The target is the phenylalanyl-tRNA synthetase alpha subunit from Enterococcus; the sequence shown may be one domain of it.

Target: MGEEYIKKIYFIEETQNIEGSYVEVKTLFVYEDKEKAFLTFQNLSKKRTPFFGLILSEYKIKASESYFYQLLKRWAHLPADFYRTMTILNYQTLAEIKM

Starting nanobody, numbered sequentially along the chain: QVQLVESGGGLVQPGGSLRLSCAASGSISSNSIMGWYRQAPGKQRELVAHITSGGSTKYADSVKGRFTISRDNAKNTVYLQMNSLKPEDTAVYYCNEGFLLGPDESGRQRIFRDSWGQGTQVTVSS

Predicted complex (target, then binder):
């Protein structure tokens, strides 16, 4: 088992507010590269999204370097596996478009 | 790949009780949040109650004191005990499993919703 490091990954997520302080998210894109994530977010922000908000999120996780890129590809297709299997240390909003 | 099976809906008179069950097939993670939502004709879906894997609960104001959500982690099943039912509680009730993250810098908590049940009708009428 390889040494684990703190990794940052970038999710572009569609949002919908629900009752209370909760927001529902749906993953659209997953990136390792922060700049690529911002470019995609900017392109999406130029298009109208009449029913949902959009968030660019940074997630910090612990992951092995040797396994990380395989997992990244998997999460792009099956984002539930990210939430189900990974230890998320914290996350933050880097950019947001509200409904 | 979690599948959700709901049961326990039906027709009941005002003041009556029903107990809804939602059994999940597959693994339930430690950050799982399960809950019940409802949608009445002509209205938007609304949260009724949810419960985390650690047992923390939240209720809509309209059901507090009347409804109780509980969870049996060994059976992967969540229950909604509905007491003192009112005609306003008439709706299709949906079970959901999602994943809950802690609050962000603004105090908002994110839910990634993964799986929904097919719904079970609850009708409260004399």
């Amino acid at each position: 088992m390889g040494e684990e490091y703190i990794k940052k990954i970038y999710f572009i997520e569609e949002t919908q507010n629900i009752e209370g302080s909760y927001v529902e998210v749906k993953t659209l894109f997953v990136y390792e590269d922060k700049e690529k994530a911002f470019l995609t977010f900017q392109n999406l922000s130029k298009k109208r999204t009449p029913f949902f908000g959009l968030i660019l999120s940074e997630y910090k996780i612990k992951a092995s370097e040797s396994y990380f890129y395989q997992l990244l590809k998997r999460w792009a297709h099956l984002p539930a596996d990210f939430y189900r299997t990974m230890t998320i240390l914290n996350y933050q909003t880097l950019a947001e478009i509200k409904m | 790949q979690v599948q959700l099976v709901e049961s326990g809906g039906g027709l009941v008179q005002p003041g009556g009780s029903l107990r809804l069950s939602c059994a999940a097939s597959g693994s339930i993670s430690s950050n799982s949040i399960m809950g019940w939502y409802r949608q009445a004709p002509g209205k938007q879906r609304e949260l009724v109650a949810h419960i985390t894997s650690g047992g923390s609960t939240k209720y809509a104001d309209s059901v507090k004191g009347r409804f109780t959500i509980s969870r049996d982690n060994a059976k992967n099943t969540v229950y909604l005990q509905m007491n003192s039912l009112k005609p306003e509680d008439t709706a299709v009730y949906y079970c959901n499993e999602g994943f809950l993250l802690g609050p962000d810098e603004s105090g908002r908590q994110r839910i990634f919703r993964d799986s929904w049940g097919q719904g079970t009708q609850v009708t409260v009428s004399s």

Nobody has made or tested any binder described here: the structures are computed, and every statement about binding is a prediction.

## Q109F/F112V

Thinking about Q109F/F112V for the binder. Worth it? Both residues sit in CDR3 of the starting design, which is the first working design. Q109 pairs backbone to backbone with the target's S21 and V23 and rests on its Y22. F112 packs against target residues V25, P79, A80 and Y83.

Not for binding; no real change is predicted, and the working design stays as it was. F109 keeps all of Q109's contacts, while V112 reaches only Y83. Valine's smaller size probably explains that shrinkage. Binder K58 gains a salt bridge with the target's E19, which may offset it.

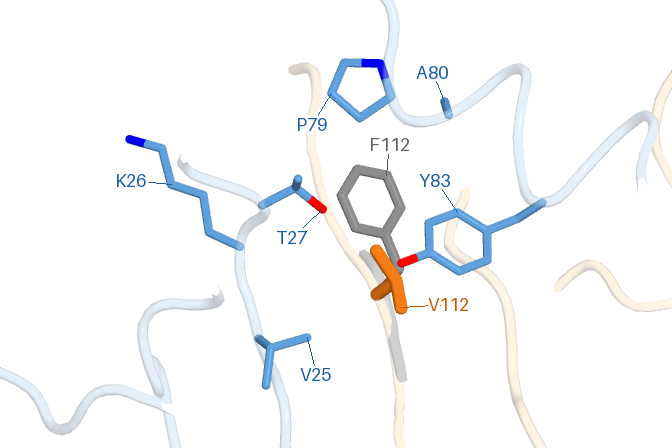
The F112V edit near target residues V25, P79, A80 and Y83, with the old side chain in gray, the new one in orange and the target in blue. Only one of the repeated predictions is pictured each time, with dashes for its possible hydrogen bonds; the text goes by what most predictions agree on, which may be fewer bonds.

## F99Q/Q109K

Does F99Q/Q109K make this binder a better binder? Both edits are in CDR3. F99 lies against the target's Y83 and R84; Q109 has the backbone pairing and Y22 contact already described.

Yes, a better one is predicted, and both edits join the working design. Yet Q99 and K109 simply repeat the contacts of the residues they replace. The visible gains are elsewhere: S27's backbone hydrogen-bonds to the target's R84, L101 reaches I88, and E105 rests on Q92. Nothing at the two edited sites explains the improvement, and the pair can't be split.

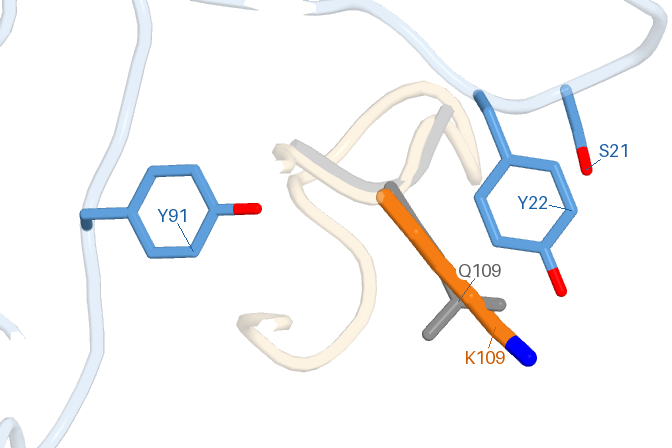
The Q109K edit beside target residues S21, Y22 and Y91.

## L101Y/D104Q

How would L101Y/D104Q change the binder's engagement with the target? In the middle of CDR3, L101 nestles among the target's Y59, Y83, I88 and Y91, and D104 packs on Y91.

It weakens engagement, by a large predicted margin, so neither edit is kept. The model finds no trustworthy placement for this mutant, leaving no new contacts to read. Tyrosine is bulkier and more polar than leucine, so it may suit this greasy spot poorly, but D104Q could share the blame.

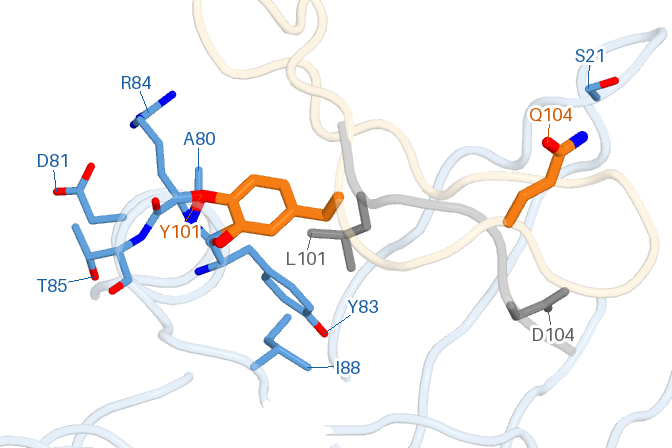
The L101Y and D104Q edits, with target residues including Y83, R84 and I88.

## E97D/L100Y/P103R/I111V

Could I trouble you to assess whether E97D/L100Y/P103R/I111V turns this binder into a better or a worse binder? All four are CDR3 positions. E97 forms a salt bridge with the target's R84, and L100 packs on Y22. P103 only grazes Y91. I111 packs on Y22 and pairs through its backbone with V23 and V25.

A much worse binder is predicted, and the working design stands. Again the pose is too uncertain to yield contacts. Aspartate keeps glutamate's charge on a shorter arm, so it may reach R84 less well; which of the four edits does the harm is unknown.

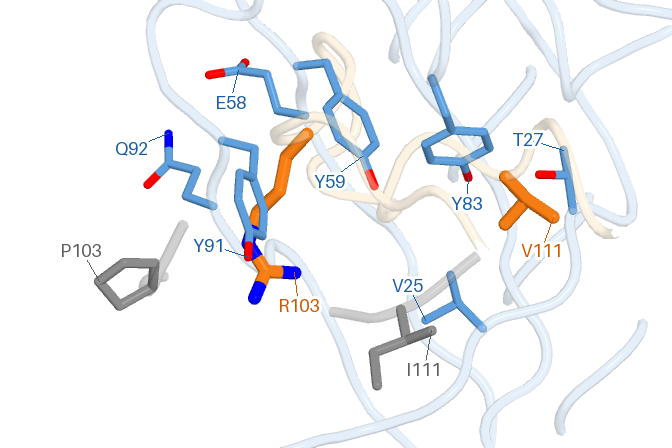
The I111V and P103R edits laid onto the earlier design's pose, near target residues V25, Y59 and Y91.

## N31V/L100F

Describe how the N31V/L100F variant binds the target compared with the working design. N31, in CDR1, uses its side chain to hydrogen-bond to the backbone of the target's Y83. L100, in CDR3, packs on Y22.

It is predicted to bind more weakly than the reference, and neither edit is adopted. V31 and F100 both end up without a steady target contact. Valine has no polar group to replace asparagine's hydrogen bond, a likely part of the loss. S27 and Q99 also let go of the target, while I33 moves onto Y22 and E105 hydrogen-bonds to T93.

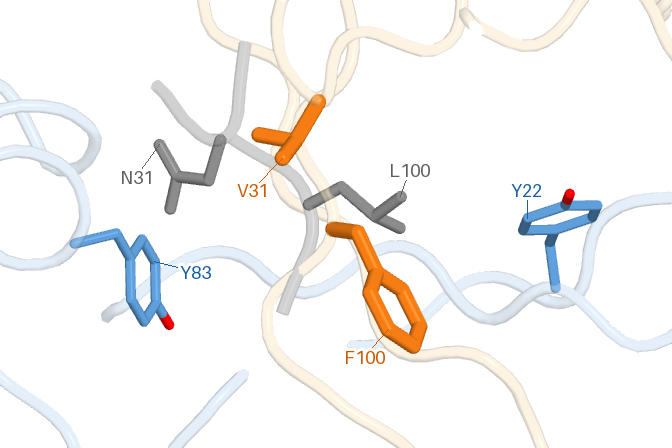
The N31V and L100F edits with target residues Y22 and Y83.

## P103E/D104E/E105D/D114L

Thinking about P103E/D104E/E105D/D114L for the binder. Worth it? In CDR3, P103 grazes the target's Y91 and D104 packs on it. E105 rests on Q92, and its side chain hydrogen-bonds to the backbone of T93. D114 forms a salt bridge with R84.

Probably not; binding is predicted to fall, and all four edits are dropped. E103 and E104 meet Y91 much as before, but D105 loses its hold on the target, perhaps because aspartate is shorter. L114 packs on A80 and R84 without the salt bridge. S27 and N31 lose their hydrogen bonds too, so the blame is shared.

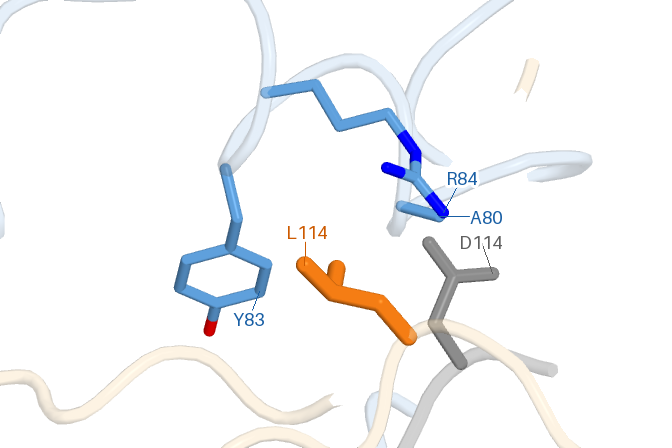
The D114L edit near target residues A80, Y83 and R84.

## K58N/G102M/R113Y/D114F

Does K58N/G102M/R113Y/D114F make this binder a better binder? K58, in CDR2, lies against the target's E19. The rest are in CDR3: G102 makes a backbone hydrogen bond to Y91, R113 packs on E24 and forms a salt bridge with it, and D114 has its salt bridge with R84.

Yes, it is predicted to, and all four edits enter the working design. N58's side chain hydrogen-bonds to the backbone of E19 and packs on Y22. M102 keeps its hydrogen bond and adds packing on Y91. Y113 still covers E24, and F114 packs on Y83 and R84. Two salt bridges vanish, as does N31's hydrogen bond, so the added packing from larger side chains at 102 and 114 may outweigh them. The edits came together, so none earns the credit alone.

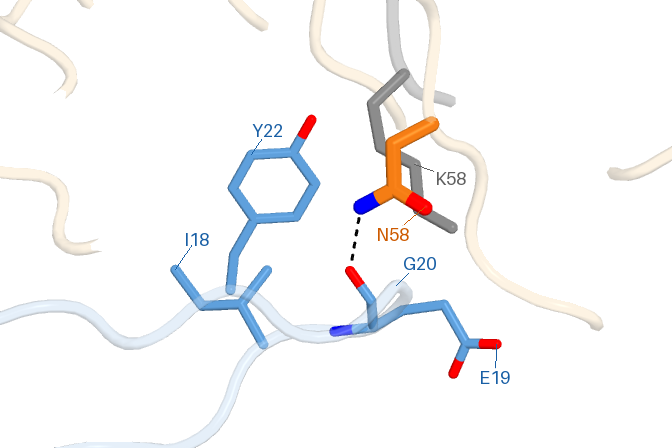
The K58N edit with target residues I18, E19, G20 and Y22.

## D104N/Y113H

How would D104N/Y113H change the binder's engagement with the target? Both are in CDR3. D104 now hydrogen-bonds through its backbone to the target's Y91 and packs on it, while Y113 lies against E24.

It weakens engagement, with a large predicted drop, and the working design is unchanged. On paper the new contacts look respectable: N104 packs on N90 and its side chain hydrogen-bonds to the backbone of Y91, while H113 packs on E24 and hydrogen-bonds to it. M102 does lose its packing on Y91, but the contacts don't account for so large a fall.

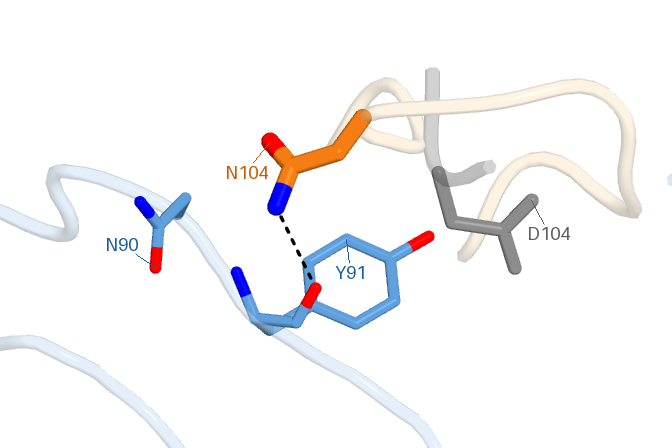
The D104N edit, with the old binder laid onto the new pose, near target residues N90 and Y91.

## L101N/G107L

Could I trouble you to assess whether L101N/G107L turns this binder into a better or a worse binder? These are CDR3 edits. L101 packs on the target's Y59, Y83, I88 and Y91; G107 barely meets S21.

A far worse binder is predicted, so both edits are left out. N101 keeps only Y91, and L107 gains nothing over glycine. M102 and D104 stop packing on Y91, and R110 loses a hydrogen bond to Y59. A small polar asparagine is probably a poor substitute for leucine among these mostly aromatic residues, though G107L may contribute.

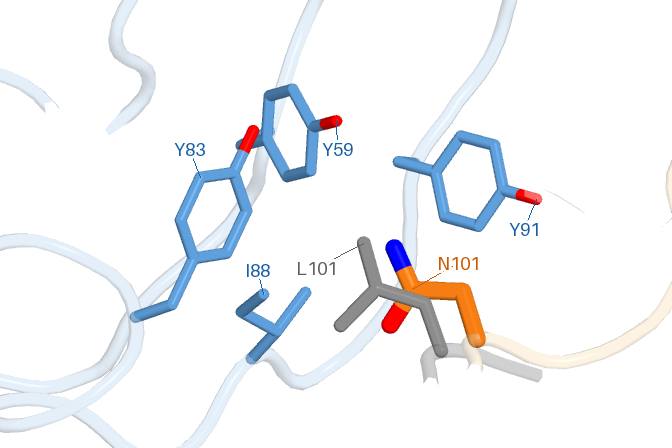
The L101N edit among target residues Y59, Y83, I88 and Y91.

## L101F/E105G/R110K/F114W

Describe how the L101F/E105G/R110K/F114W variant binds the target compared with the working design. All four sit in CDR3. L101 fills its four-residue patch, E105's side chain hydrogen-bonds to the backbone of the target's T93, and F114 packs on Y83 and R84. R110 forms a salt bridge with E13, hydrogen-bonds to S57, Y59 and T93, and packs on V23, V25, I55 and Y91.

It is predicted to bind more weakly than the reference, and nothing is carried forward. F101 keeps the leucine's contacts and W114 adds A80, but G105 touches nothing steadily. K110 keeps the salt bridge yet loses T93 and I55. Lysine has fewer hydrogen-bonding groups than arginine, which may be part of the cost.

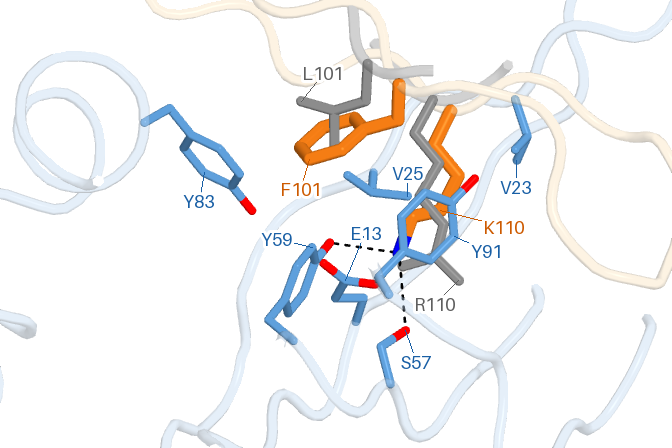
The R110K and L101F edits with target residues including E13, S57, Y59 and Y91.

## L101F/I111Y

Thinking about L101F/I111Y for the binder. Worth it? In CDR3, L101 occupies the patch formed by the target's Y59, Y83, I88 and Y91. I111 packs on Y22 and pairs backbone to backbone with V23 and V25.

Probably not; a steep fall in binding is predicted, and the working design remains. No dependable pose emerges, so the new contacts are unknown. Both edits put a bulkier aromatic ring in place of a compact greasy side chain, and crowding is a plausible but unproven cause.

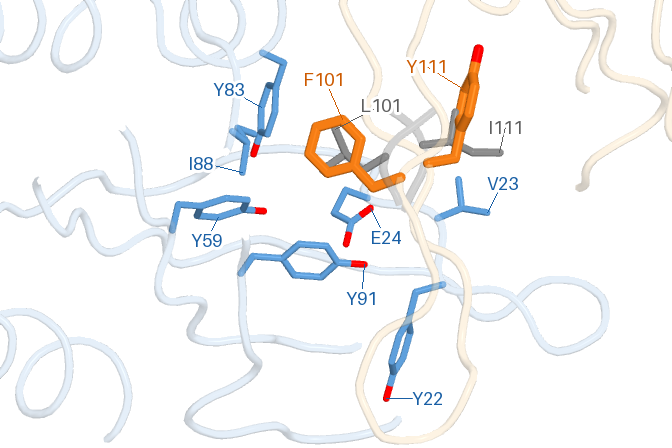
The L101F and I111Y edits with target residues including Y22, Y83, I88 and Y91.

## M102G/R108K/K109E/F114Q

Does M102G/R108K/K109E/F114Q make this binder a better binder? In CDR3, M102 hydrogen-bonds through its backbone to the target's Y91 and packs on it. R108 packs on V23 and forms a salt bridge with E96. K109 pairs through its backbone with S21 and V23 and packs on Y22, and F114 covers Y83 and R84.

No, a much worse one is predicted, and all four edits are rejected. G102 keeps only the hydrogen bond, and Q114 only R84. K108 packs on S21 and V23 without the salt bridge, while E109 retains every contact despite its reversed charge. Losing the charge pairing with E96 is one likely cost among several.

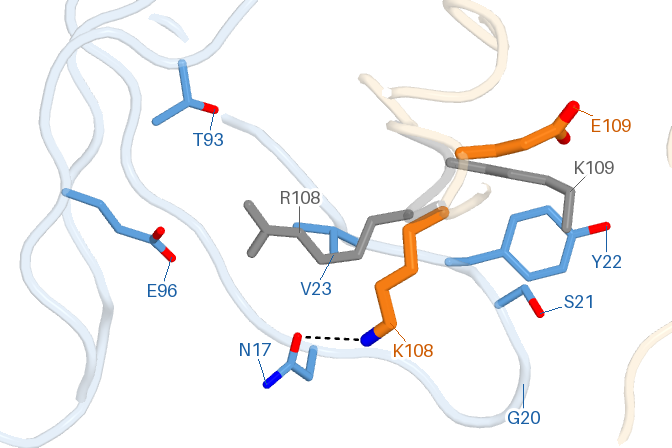
The R108K and K109E edits near target residues including S21, Y22, V23 and E96.

## I33N/P103F/R108K/I111A

How would I33N/P103F/R108K/I111A change the binder's engagement with the target? I33, in CDR1, just brushes the target's Y22. In CDR3, P103 grazes Y91, R108 holds E96 and V23, and I111 packs on Y22 beside its backbone pairing with V23 and V25.

It weakens engagement severely, by prediction, and no edit is retained. The pose can't be trusted, so contacts offer no explanation. Polar asparagine and small alanine both remove greasy bulk near Y22, which may hurt, but four edits are tangled together here.

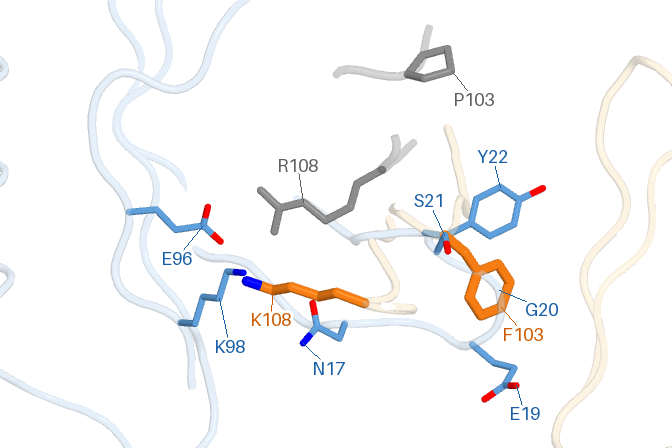
The R108K and P103F edits laid onto the earlier design's pose, near target residues including S21, Y22, E96 and K98.

## S30R/G54D/D104F/S106D

Could I trouble you to assess whether S30R/G54D/D104F/S106D turns this binder into a better or a worse binder? S30 in CDR1, G54 in CDR2 and S106 in CDR3 have no steady target contact. D104, in CDR3, hydrogen-bonds through its backbone to the target's Y91 and packs on it.

A better binder is predicted, and all four edits join the working design. F104 turns to V23, I55 and T93, D106 just meets K98, and R30 and D54 still touch nothing steadily. M102 gains I88 but loses its hydrogen bond to Y91. Phenylalanine's greasy ring suits V23 and I55 better than a charged aspartate would, a likely contributor, though the other three edits can't be ruled out.

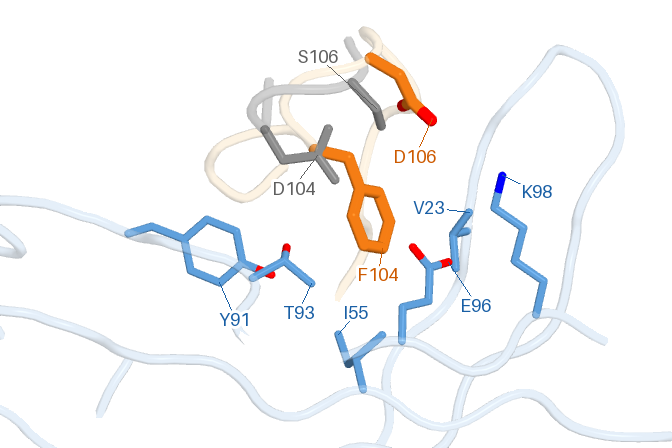
The D104F and S106D edits with target residues including V23, I55, T93 and K98.

## I33A/R108Y

Describe how the I33A/R108Y variant binds the target compared with the working design. I33, in CDR1, brushes the target's Y22. R108, in CDR3, packs on V23 and forms a salt bridge with E96, though K98, of like charge, is also close.

It is predicted to bind far more weakly than the reference, and the working design is kept. A33 has no steady contact, and Y108 keeps only V23. Tyrosine carries no positive charge to pair with E96, probably a real cost even with K98 nearby. R110 gains a hydrogen bond to T93, but M102 loses I88.

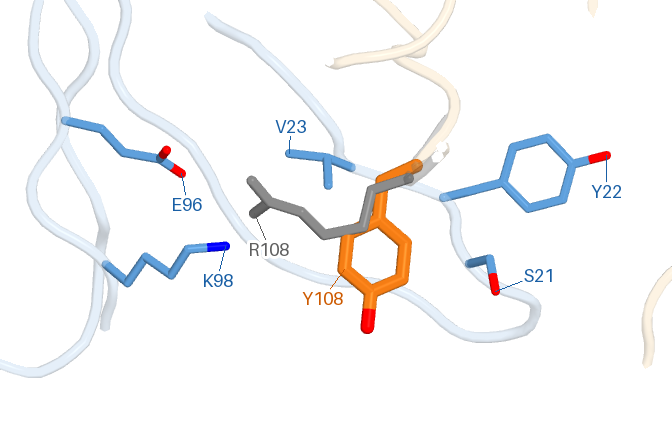
The R108Y edit near target residues Y22, V23, E96 and K98.

## L100V/L101W/F104S/Y113L

Thinking about L100V/L101W/F104S/Y113L for the binder. Worth it? All are in CDR3. L100 packs on the target's Y22, L101 now on Y83 alone, F104 on V23, I55 and T93, and Y113 on E24.

Probably not; a large loss of binding is predicted, and none of the edits is kept. V100 and L113 hold their old contacts, and W101 even adds I88. S104, however, only grazes Y91. Serine is too small and polar to replace phenylalanine's packing, a likely part of the loss. F112 also comes away from P79 and A80.

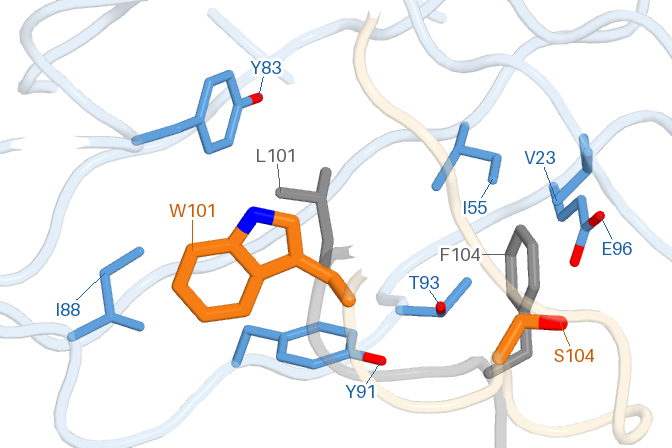
The L101W and F104S edits with target residues including V23, I55, Y83 and I88.

## L101Y/F112P

Does L101Y/F112P make this binder a better binder? In CDR3, L101 packs on the target's Y83, and F112 covers V25, P79, A80 and Y83.

No, a far worse one is predicted, and the working design stands. Y101 only grazes Y91, and P112 keeps just Y83. R110 also loses its salt bridge with E13, despite a new one between D106 and K98. Proline's smaller side chain probably covers less, but F112V lost similar contacts at little predicted cost, so that alone is unlikely to explain the fall.

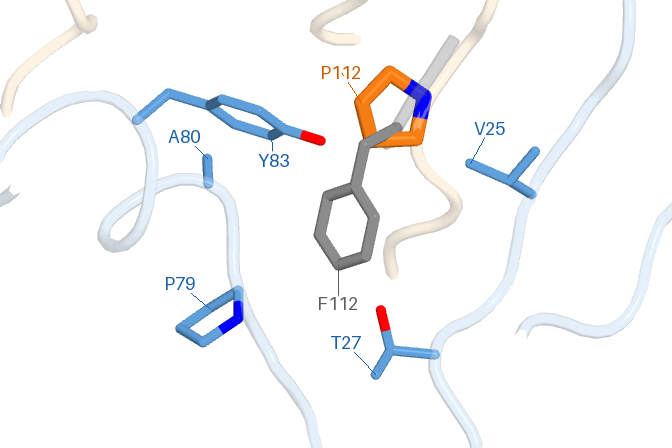
The F112P edit near target residues V25, P79, A80 and Y83.

## The design that remains

The best design overall is the working design that took in S30R/G54D/D104F/S106D, on top of F99Q/Q109K and K58N/G102M/R113Y/D114F. It is predicted to bind far better than the starting nanobody, with a confident modelled interface.

Final design: QVQLVESGGGLVQPGGSLRLSCAASGSISRNSIMGWYRQAPGKQRELVAHITSDGSTNYADSVKGRFTISRDNAKNTVYLQMNSLKPEDTAVYYCNEGQLLMPFEDGRKRIFYFSWGQGTQVTVSS

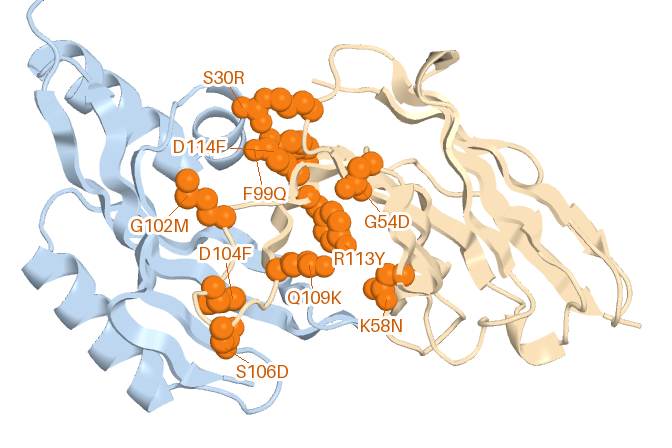
The whole final complex, with the target in pale blue, the binder in pale orange and the side chains that differ from the start as orange spheres.

## What this target wants from a binder

The predictions favor a CDR3 that lays greasy and aromatic side chains over the target's tyrosines and valines, with a few well-placed charges. Because every mutant combined edits, these lessons are leanings, not proofs.

Position 101 favors leucine: tyrosine, phenylalanine, tryptophan and asparagine all appear only in losing mutants. Leucine at 100 and isoleucine at 111, both against Y22, look similarly hard to replace. At 104, phenylalanine arrives with a gain and packs on V23 and I55, whereas glutamine, glutamate, asparagine and serine all accompany losses. At 114, phenylalanine over Y83 and R84 is favored; leucine, tryptophan and glutamine fare poorly in their combinations. Position 112 seems more forgiving, since valine came through in a mutant of comparable predicted binding.

Arginine is the safer choice at 108, facing E96, and at 110, facing E13; lysine at either site appears only in losing mutants. Glutamate at 97 is worth keeping opposite R84. Lysine at 109 arrives with a gain and glutamate with a loss, though their listed contacts are the same. In CDR2, asparagine at 58 suits the backbone of E19.

What to avoid is polar or undersized side chains where 101 and 104 pack, and exchanges of the arginines at 108 and 110. A salt bridge is not sacred, however: those at 113 and 114 gave way to aromatic rings in a mutant predicted to bind better.